# Substitutions in a nanobody against Hha

A tryptophan near the C-terminus is the most distinctive residue of this site on the hemolysin expression-modulating protein Hha, from Gammaproteobacteria. It belongs to a largely helical surface that mixes aromatic, aliphatic and charged side chains.

Target sequence: MQHKNKIEWLLQFRRYSTKETVEKMAERIAERLDGNEYLYFQSAVDHRLAELTMNRLYDKIPAKVWHYVK

Starting nanobody (VHH): QVQLQESGGGLVQPGGSLRLSCAASGFTLSKYNVYWVRQAPEKGLEWVSTIYPDGGNTYYKDSVKGRFTVSRDNAKNTLYLQMNSLKPEDAAQYYCAALSPTGPYDPAYRGQGTQVTVSS

A model of the two together, with the target as the first chain:
């Protein structure tokens, strides 16, 4: 199986339009991941949650955005 | 030189408490997304908590909510995981990992972990 990097995970999570769906899918996927892929995956999930919170796409999340992510 | 170092693990009885530390050197920890993850023998990594940069929220795996609490000491460049009401299923090697929140390819830092053992 091919391991995904952070960008590949982010593009997958961009298919989901609500935080609830992202969180549900992340919980299911996390069970199958290990090692560094798990860390890249978690980072991509957080990136997508930040995008959904601010209702826009980001290449880089501005540091202050993290104050609004719930 | 950049490092993350976990400490504070040990042996505790069920219902007991431990406080883990995640100390960073060479970078400012409070500017990174930090993840507490754990790994039991012959199992994969399990997410425990996500801590956003200073002033952001902290999230917990459902099974640890109400029992685990993250705090930080910016003067010491350190995060803490307070673990209360410990259960046998919490026994694992605990790691903190820091990933830059600003870019998809920024380096990740991870320590060597600290062992938590829960036994009666």
């Amino acid at each position: 199986m091919q391991h995904k990097n952070k960008i590949e995970w982010l593009l997958q999570f961009r298919r989901y339009s609500t935080k609830e769906t992202v969180e549900k899918m992340a919980e299911r996927i996390a069970e199958r991941l290990d090692g560094n892929e798990y860390l890249y995956f978690q980072s991509a999930v957080d990136h997508r949650l930040a995008e959904l919170t601010m209702n826009r796409l980001y290449d880089k999340i501005p540091a202050k955005v993290w104050h609004y992510v719930k | 030189q950049v490092q993350l170092q976990e400490s504070g693990g040990g042996l505790v009885q069920p219902g007991g408490s431990l406080r883990l530390s995640c100390a960073a050197s060479g970078f400012t920890l409070s500017k990174y997304n930090v993840y507490w993850v754990r790994q039991a023998p012959e199992k994969g990594l399990e997410w425990v908590s996500t801590i956003y940069p200073d002033g952001g929220n902290t999230y917990y795996k459902d099974s640890v909510k109400g029992r685990f609490t993250v705090s930080r000491d910016n003067a010491k460049n350190t995060l803490y995981l307070q673990m209360n009401s410990l259960k046998p299923e919490d026994a694992a090697q605990y790691y903190c990992a820091a990933l830059s929140p600003t870019g998809p390819y920024d380096p990740a830092y991870r320590g060597q972990g600290t062992q938590v053992t829960v036994s009666s």

Every structure and binding effect described here was computed, not measured. Numbering runs sequentially along each chain, without an antibody scheme. Target residues are marked as Hha's, and all others belong to the binder. Each mutant was built on the incumbent, the best design at that point, and compared with it.

## N33V/T50R/Y59W/P101V

Predicted binding after N33V/T50R/Y59W/P101V moved neither up nor down, so the starting design remained the incumbent. The start had no reliable placement on Hha, whereas this mutant had one. V33 in CDR1 and V101 in CDR3 lay against Hha W66, while in CDR2, R50 formed a salt bridge with Hha D46 and W59 met Hha K70. These plausible pairings did not explain the lack of improvement.

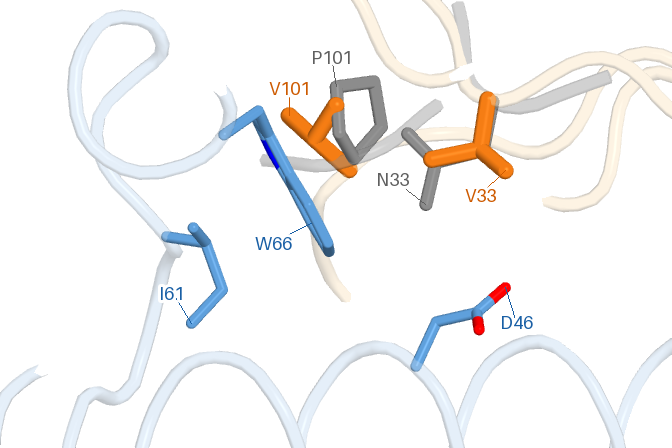
P101V and N33V near Hha D46, I61 and W66, with old side chains gray, new ones orange and target residues blue. Dashes in these pictures mark polar contacts in a single prediction; a bond that most other predictions lack is treated as absent in the text.

## Y52F/P101D/Y105I

The computed verdict on Y52F/P101D/Y105I was a loss. The mutant removed a hydroxyl from CDR2, and added a charge and removed a ring in CDR3. Neither it nor the incumbent could be placed with confidence, so contacts offered no explanation.

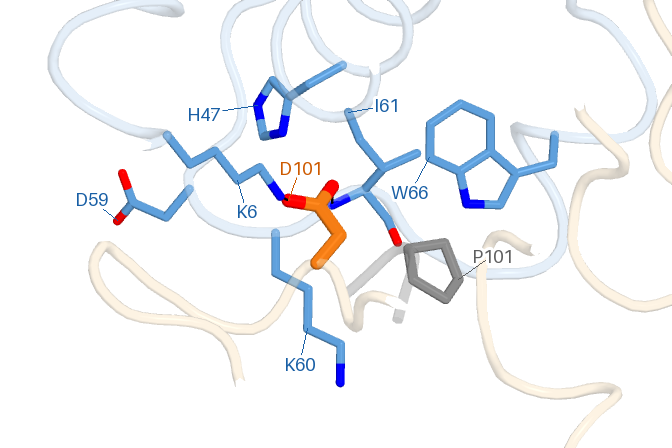
P101D with Hha K6, H47, K60, I61 and W66.

## K31D/L99I/A108L

With K31D/L99I/A108L installed, the nanobody was predicted to be a superior binder and became the incumbent. A defined interface appeared, with CDR3's I99 against Hha L39 and S43, and L108 against Hha N36, L39 and Y40. D31 in CDR1 found no lasting partner. The aliphatic side chains plausibly anchored the loop on a hydrophobic patch of helix, although no substitution was tested separately.

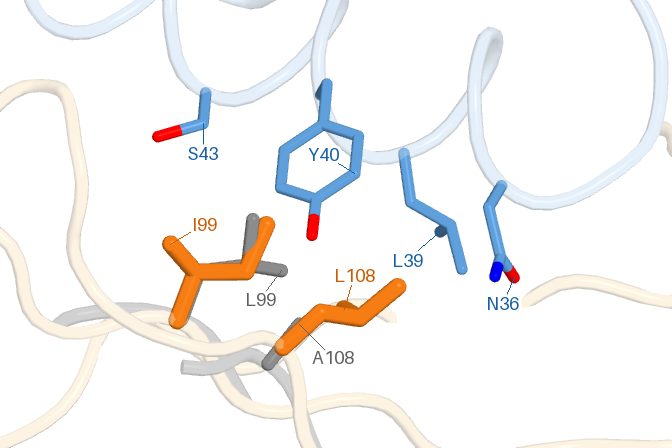
L99I and A108L with Hha N36, L39, Y40 and S43.

## P101D/D106S

Modelled binding moved upward after P101D/D106S, and both CDR3 substitutions were carried forward. P101 had rested on Hha W66. D101 instead formed a salt bridge with Hha K6 and hydrogen bonds to Hha H47 and the backbone of Hha I61. Where D106 had grazed Hha Y40, S106 bonded to it through its backbone.

Relocating the negative charge probably suited this basic corner of the target. P101D had also appeared in an earlier losing mutant, so any benefit may have depended on context.

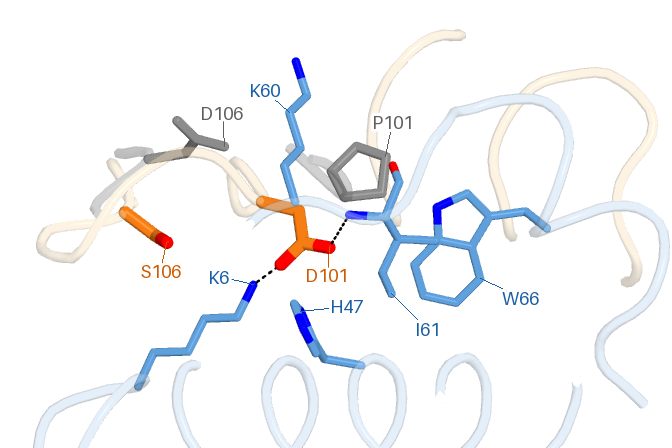
P101D and D106S with Hha K6, H47, K60, I61 and W66.

## P107T

The verdict on P107T was a predicted gain, making this mutant the incumbent. The CDR3 proline had made no consistent contact, and threonine only brushed Hha Y40. Next door, S106 gave up its backbone hydrogen bond to Hha Y40 and settled against Hha K6. Removing proline's backbone restriction may have let the loop sit more comfortably.

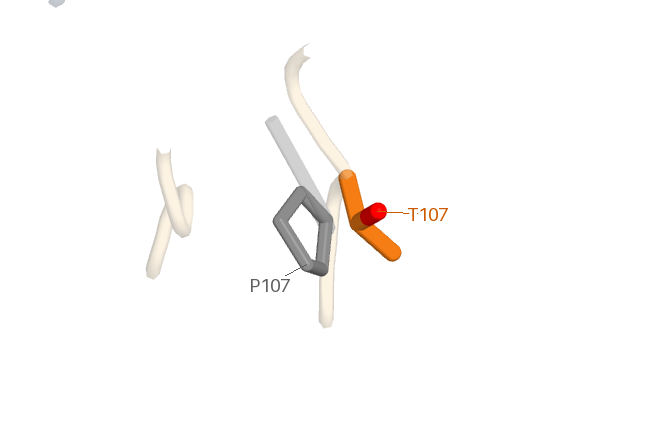
P107T, with no Hha residue close enough to be drawn.

## P53G/T102S

Carrying P53G/T102S, the nanobody was modelled as a roughly equivalent binder, and the incumbent stayed. P53 in CDR2 had leaned on Hha W66, which glycine scarcely reached. Neither threonine nor serine at CDR3 position 102 engaged the target steadily. The proline's packing seemed dispensable, or was offset by glycine's flexibility.

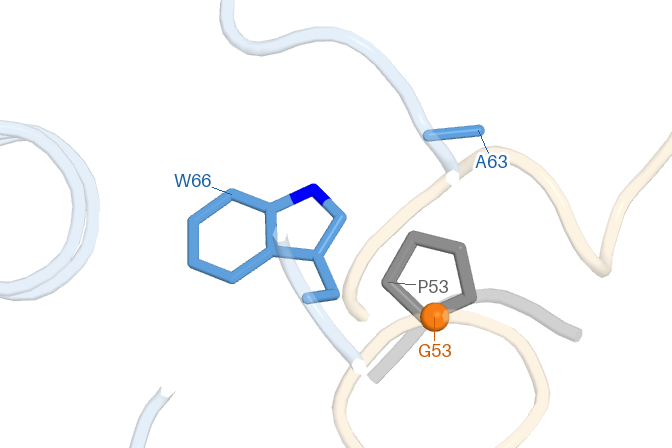
P53G beside Hha A63 and W66.

## D54G

Predicted binding fell sharply after D54G, which was not kept. Both aspartate and glycine at this CDR2 position only skimmed Hha H67. Elsewhere, D101 even recovered hydrogen bonds to Hha H47 and the backbone of Hha I61. The contacts did not account for the loss.

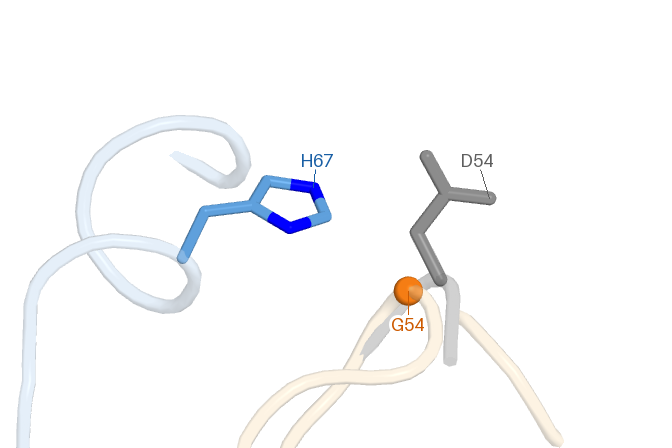
D54G beside Hha H67.

## P53S/D54G/I99L/T102D

For P53S/D54G/I99L/T102D, the computed verdict was a large loss. S53 retained little of proline's contact with Hha W66, and G54 slipped away from Hha H67. L99 covered Hha L39, Y40 and S43 as isoleucine had.

Previously unengaged, position 102 gained a salt bridge to Hha K60. Y59 also packed against Hha K70, and D101 bonded to Hha H47 and I61. These additions did not rescue the mutant, in which D54G, damaging alone, was a reasonable suspect.

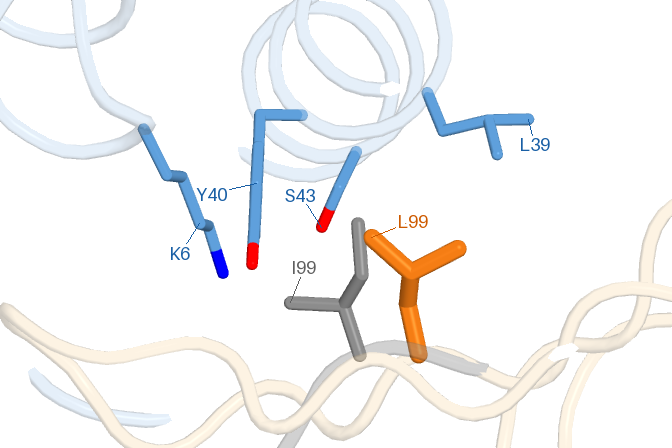
I99L with Hha K6, L39, Y40 and S43.

## S100D

With S100D in CDR3, the nanobody was predicted to be an inferior binder, and the incumbent stood. Neither side chain held a contact with Hha, which left the cause unclear. A second carboxylate beside D101 may have disturbed the loop in this background.

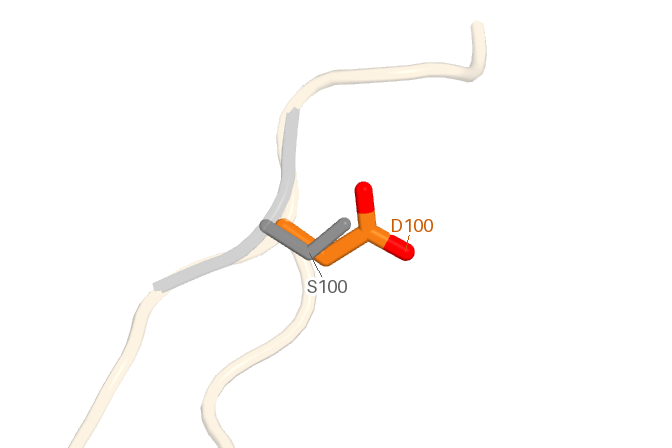
S100D, with no target residue near enough to show.

## N33S/Y35V/Y59I/T107L

Modelled binding dropped steeply after N33S/Y35V/Y59I/T107L, and the complex lost its defined arrangement. In the incumbent's CDR1, N33 had met Hha W66, while Y35 had lain against Hha Q42 and S43 and hydrogen-bonded to Hha D46. Y59 had bonded to the backbone of Hha K70, and T107 had brushed Hha Y40. Valine and isoleucine lack tyrosine's reach and hydroxyl, a likely cost, though the blame could not be divided.

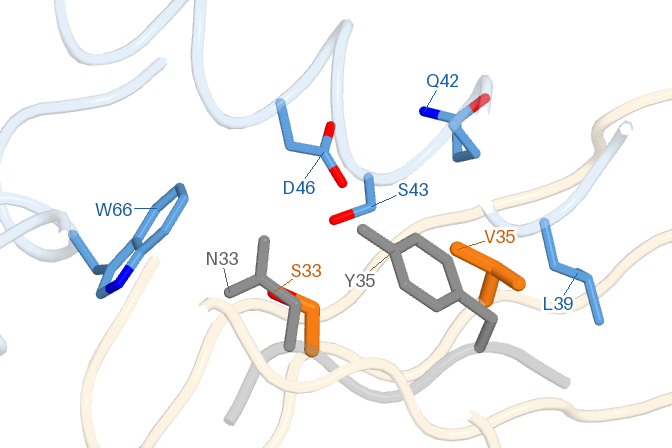
Y35V and N33S with Hha L39, Q42, S43, D46 and W66.

## T102S

The predicted verdict on T102S alone was neutral, and it was not adopted. Position 102 lacked a steady partner with or without threonine's methyl group, consistent with the level result for P53G/T102S.

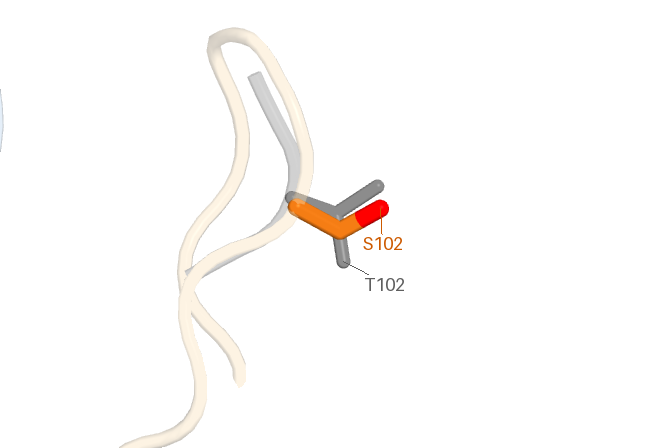
T102S, with no Hha residue within drawing distance.

## Y52L/I99K/P104V

Y52L/I99K/P104V made a far inferior binder in the prediction, with no dependable pose. Y52 had hydrogen-bonded to Hha D46 and nestled among Hha D46, W66 and V69. I99 had covered Hha L39, Y40 and S43, while CDR3's P104 had just reached Hha I7. Leucine could not supply the tyrosine's bond, and lysine brought charge to a largely hydrophobic patch. Either could have undone the interface.

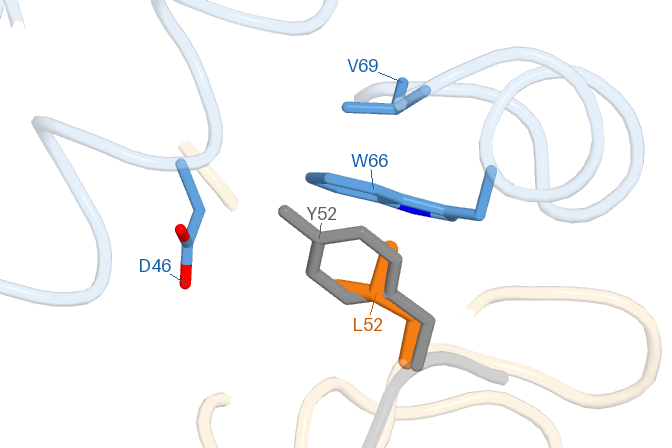
Y52L, laid onto the earlier design's pose, with Hha D46, W66 and V69.

## L108W

Computed binding moved far downward after L108W. Leucine had fitted against Hha N36, L39 and Y40, but with tryptophan the nanobody could no longer be placed reliably. Since both residues are hydrophobic, the likelier problem was the size and shape of the rigid indole.

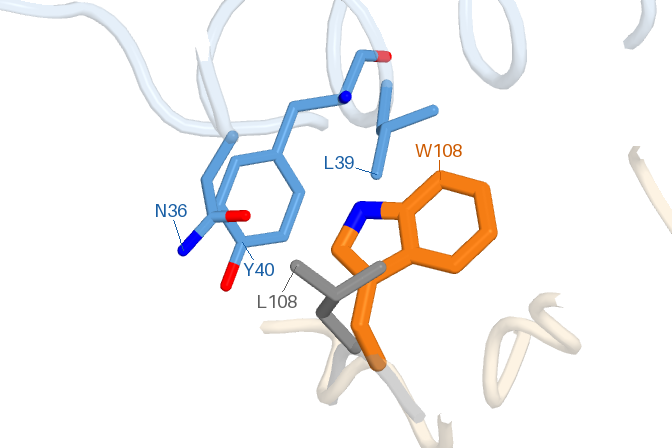
L108W with Hha N36, L39 and Y40.

## P53L/S106K

The verdict on P53L/S106K was a large predicted loss. L53 kept proline's contact with Hha W66 and added Hha A63. S106 had sat against Hha K6 and Y40, whereas K106 met Hha I7 instead. A positive charge near Hha K6 may have been unfavorable, although the extra bulk at position 53 could also have contributed.

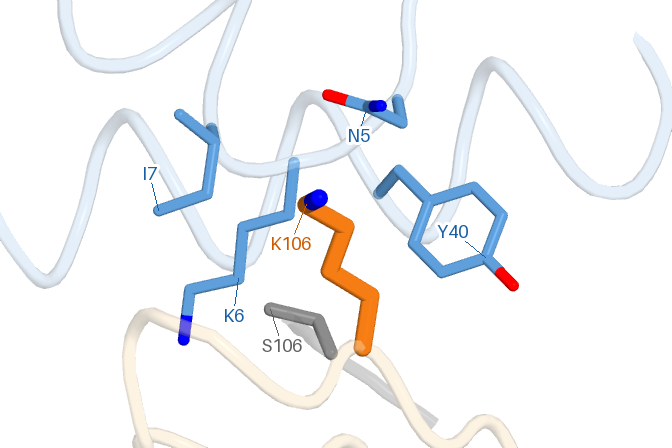
S106K with Hha N5, K6, I7 and Y40.

## Y35F/Y52A

With Y35F/Y52A installed, the nanobody was expected to bind far more weakly. F35 still lay against Hha Q42 and S43, and A52 retained only Hha W66, so both hydrogen bonds to Hha D46 were gone. Y59 also lost its bond to Hha K70.

Framework residues picked up contacts, L45 with Hha Y38 and W47 with Hha Y38 and Q42, suggesting a shifted pose. Depriving the target's carboxylate of both hydroxyls was a plausible cause, but it could not be separated from losing the ring at position 52.

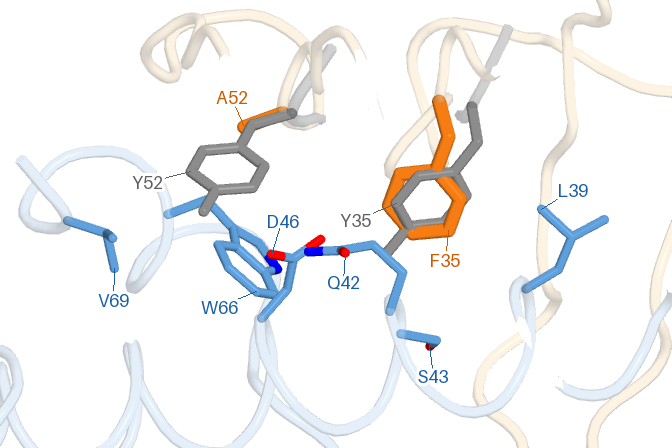
Y35F and Y52A with Hha Q42, S43, D46, W66 and V69.

## Y35T/N57E

Predicted binding declined heavily after Y35T/N57E. T35 kept none of tyrosine's contacts with Hha Q42, S43 and D46. In CDR2, N57's hydrogen bond to the backbone of Hha V69 became a glancing touch, and Y59 released Hha K70. New framework contacts, Q39 with Hha D34 and both L45 and W47 with Hha Y38, did not compensate. Threonine's hydroxyl apparently sat on too short a side chain to replace tyrosine's.

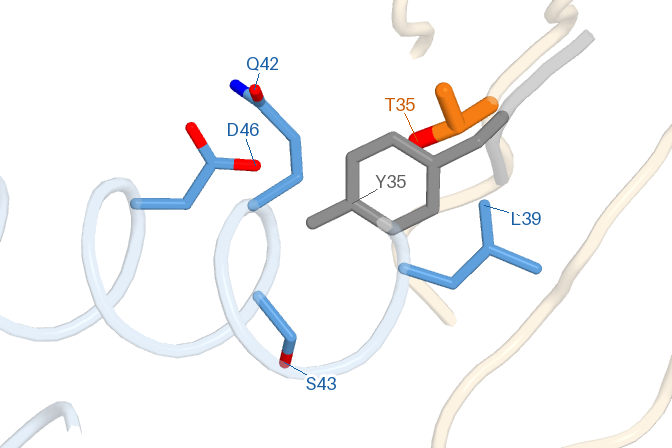
Y35T with Hha L39, Q42, S43 and D46.

## I99W

The computed verdict on I99W was a severe loss. Isoleucine had fitted against Hha L39, Y40 and S43, and tryptophan left no trustworthy pose. As at position 108, this stretch of helix appeared to have room for an aliphatic side chain but not for an indole.

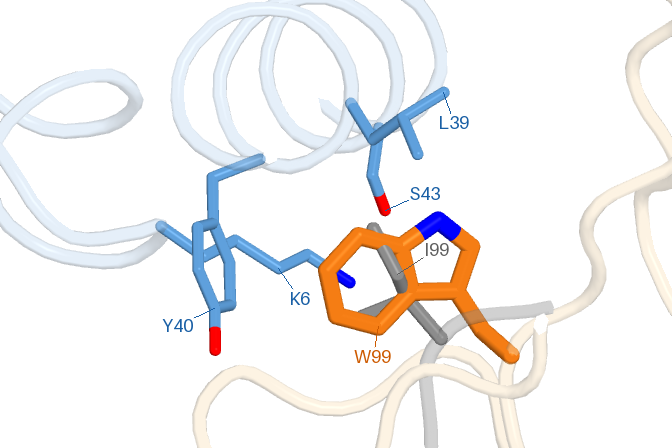
I99W with Hha K6, L39, Y40 and S43.

## P53G/D54G/S100D/T102S

With P53G/D54G/S100D/T102S, the nanobody was predicted to be a superior binder and replaced the incumbent. P53's packing on Hha W66 gave way to light glycine contacts with Hha A63, W66 and H67, and position 54 now skimmed Hha A63 as well as H67. Two previously idle CDR3 positions reached Hha K60, D100 marginally and S102 through a hydrogen bond. D31 came to rest on Hha A63, while N57 lost its bond to Hha V69.

The parts had not foretold this: D54G had been far worse, S100D worse and P53G/T102S neutral. Adjacent glycines may have reshaped CDR2 enough to bring CDR3 toward Hha K60, but the gain could be assigned only to the combination.

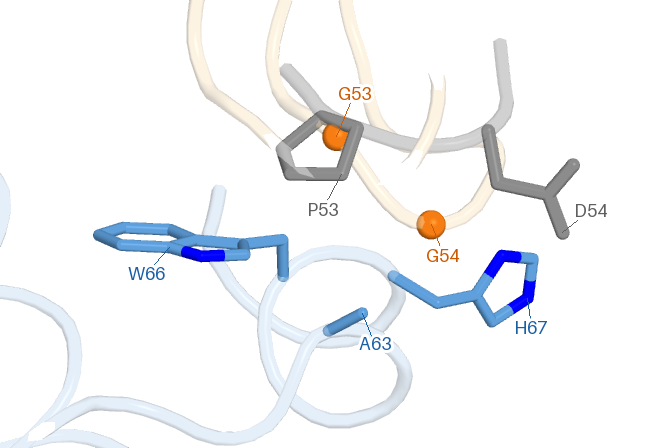
P53G and D54G with Hha A63, W66 and H67.

## G55P/I99T/D101S

Modelled binding moved sharply downward after G55P/I99T/D101S, and no convincing pose remained. In CDR2, G55 had made a backbone hydrogen bond to Hha H67. I99 had covered Hha L39, Y40 and S43, and D101 had lain against Hha K6 and K60, forming a salt bridge with the former. Proline restricted the backbone, threonine reduced the hydrophobic surface and serine removed the charge, so any of them could have contributed.

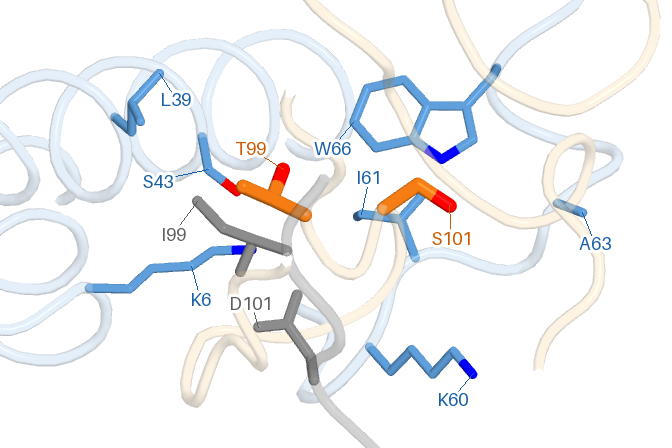
D101S and I99T, laid onto the earlier design's pose, with Hha K6, L39, S43 and K60.

## K31D/P53G/D54G/L99I/S100D/P101D/T102S/D106S/P107T/A108L

The best design overall accumulated K31D/L99I/A108L, P101D/D106S, P107T and P53G/D54G/S100D/T102S. It was predicted to bind far better than the start, through a confidently modelled interface.

Final sequence: QVQLQESGGGLVQPGGSLRLSCAASGFTLSDYNVYWVRQAPEKGLEWVSTIYGGGGNTYYKDSVKGRFTVSRDNAKNTLYLQMNSLKPEDAAQYYCAAIDDSGPYSTLYRGQGTQVTVSS

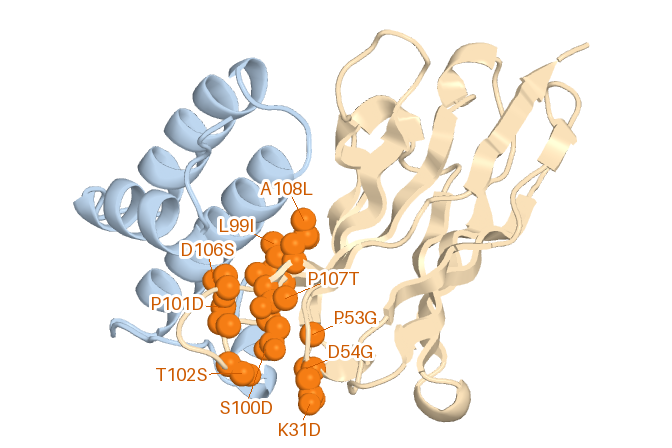
The whole final complex, with Hha pale blue, the nanobody pale orange and side chains that differ from the start as orange spheres.

The predictions favored medium-sized aliphatic side chains over Hha L39 and Y40, supplied by I99 and L108 with support from A97. The framework extended this area: L45 met Hha D34, G35 and L39, W47 lay on Hha Y38, and R110 hydrogen-bonded to Hha N36.

At Hha D46 they favored tyrosines at positions 35 and 52, long enough to deliver hydroxyls to the carboxylate while their rings packed nearby. Y52 and N33 covered Hha W66, and G55 and Y59 added hydrogen bonds to Hha H67 and K70, respectively. Near Hha K6 and K60, acidic or small polar residues fared best, namely D101, S102 and S106.

The predictions argued against tryptophan at 99 or 108. Less directly, because other substitutions came along, they also disfavored replacing Y35 or Y52, making 99 polar or charged, and placing lysine at 106. Glycine at 54 and aspartate at 100 were favored only together and alongside P53G/T102S, and each was best avoided on its own.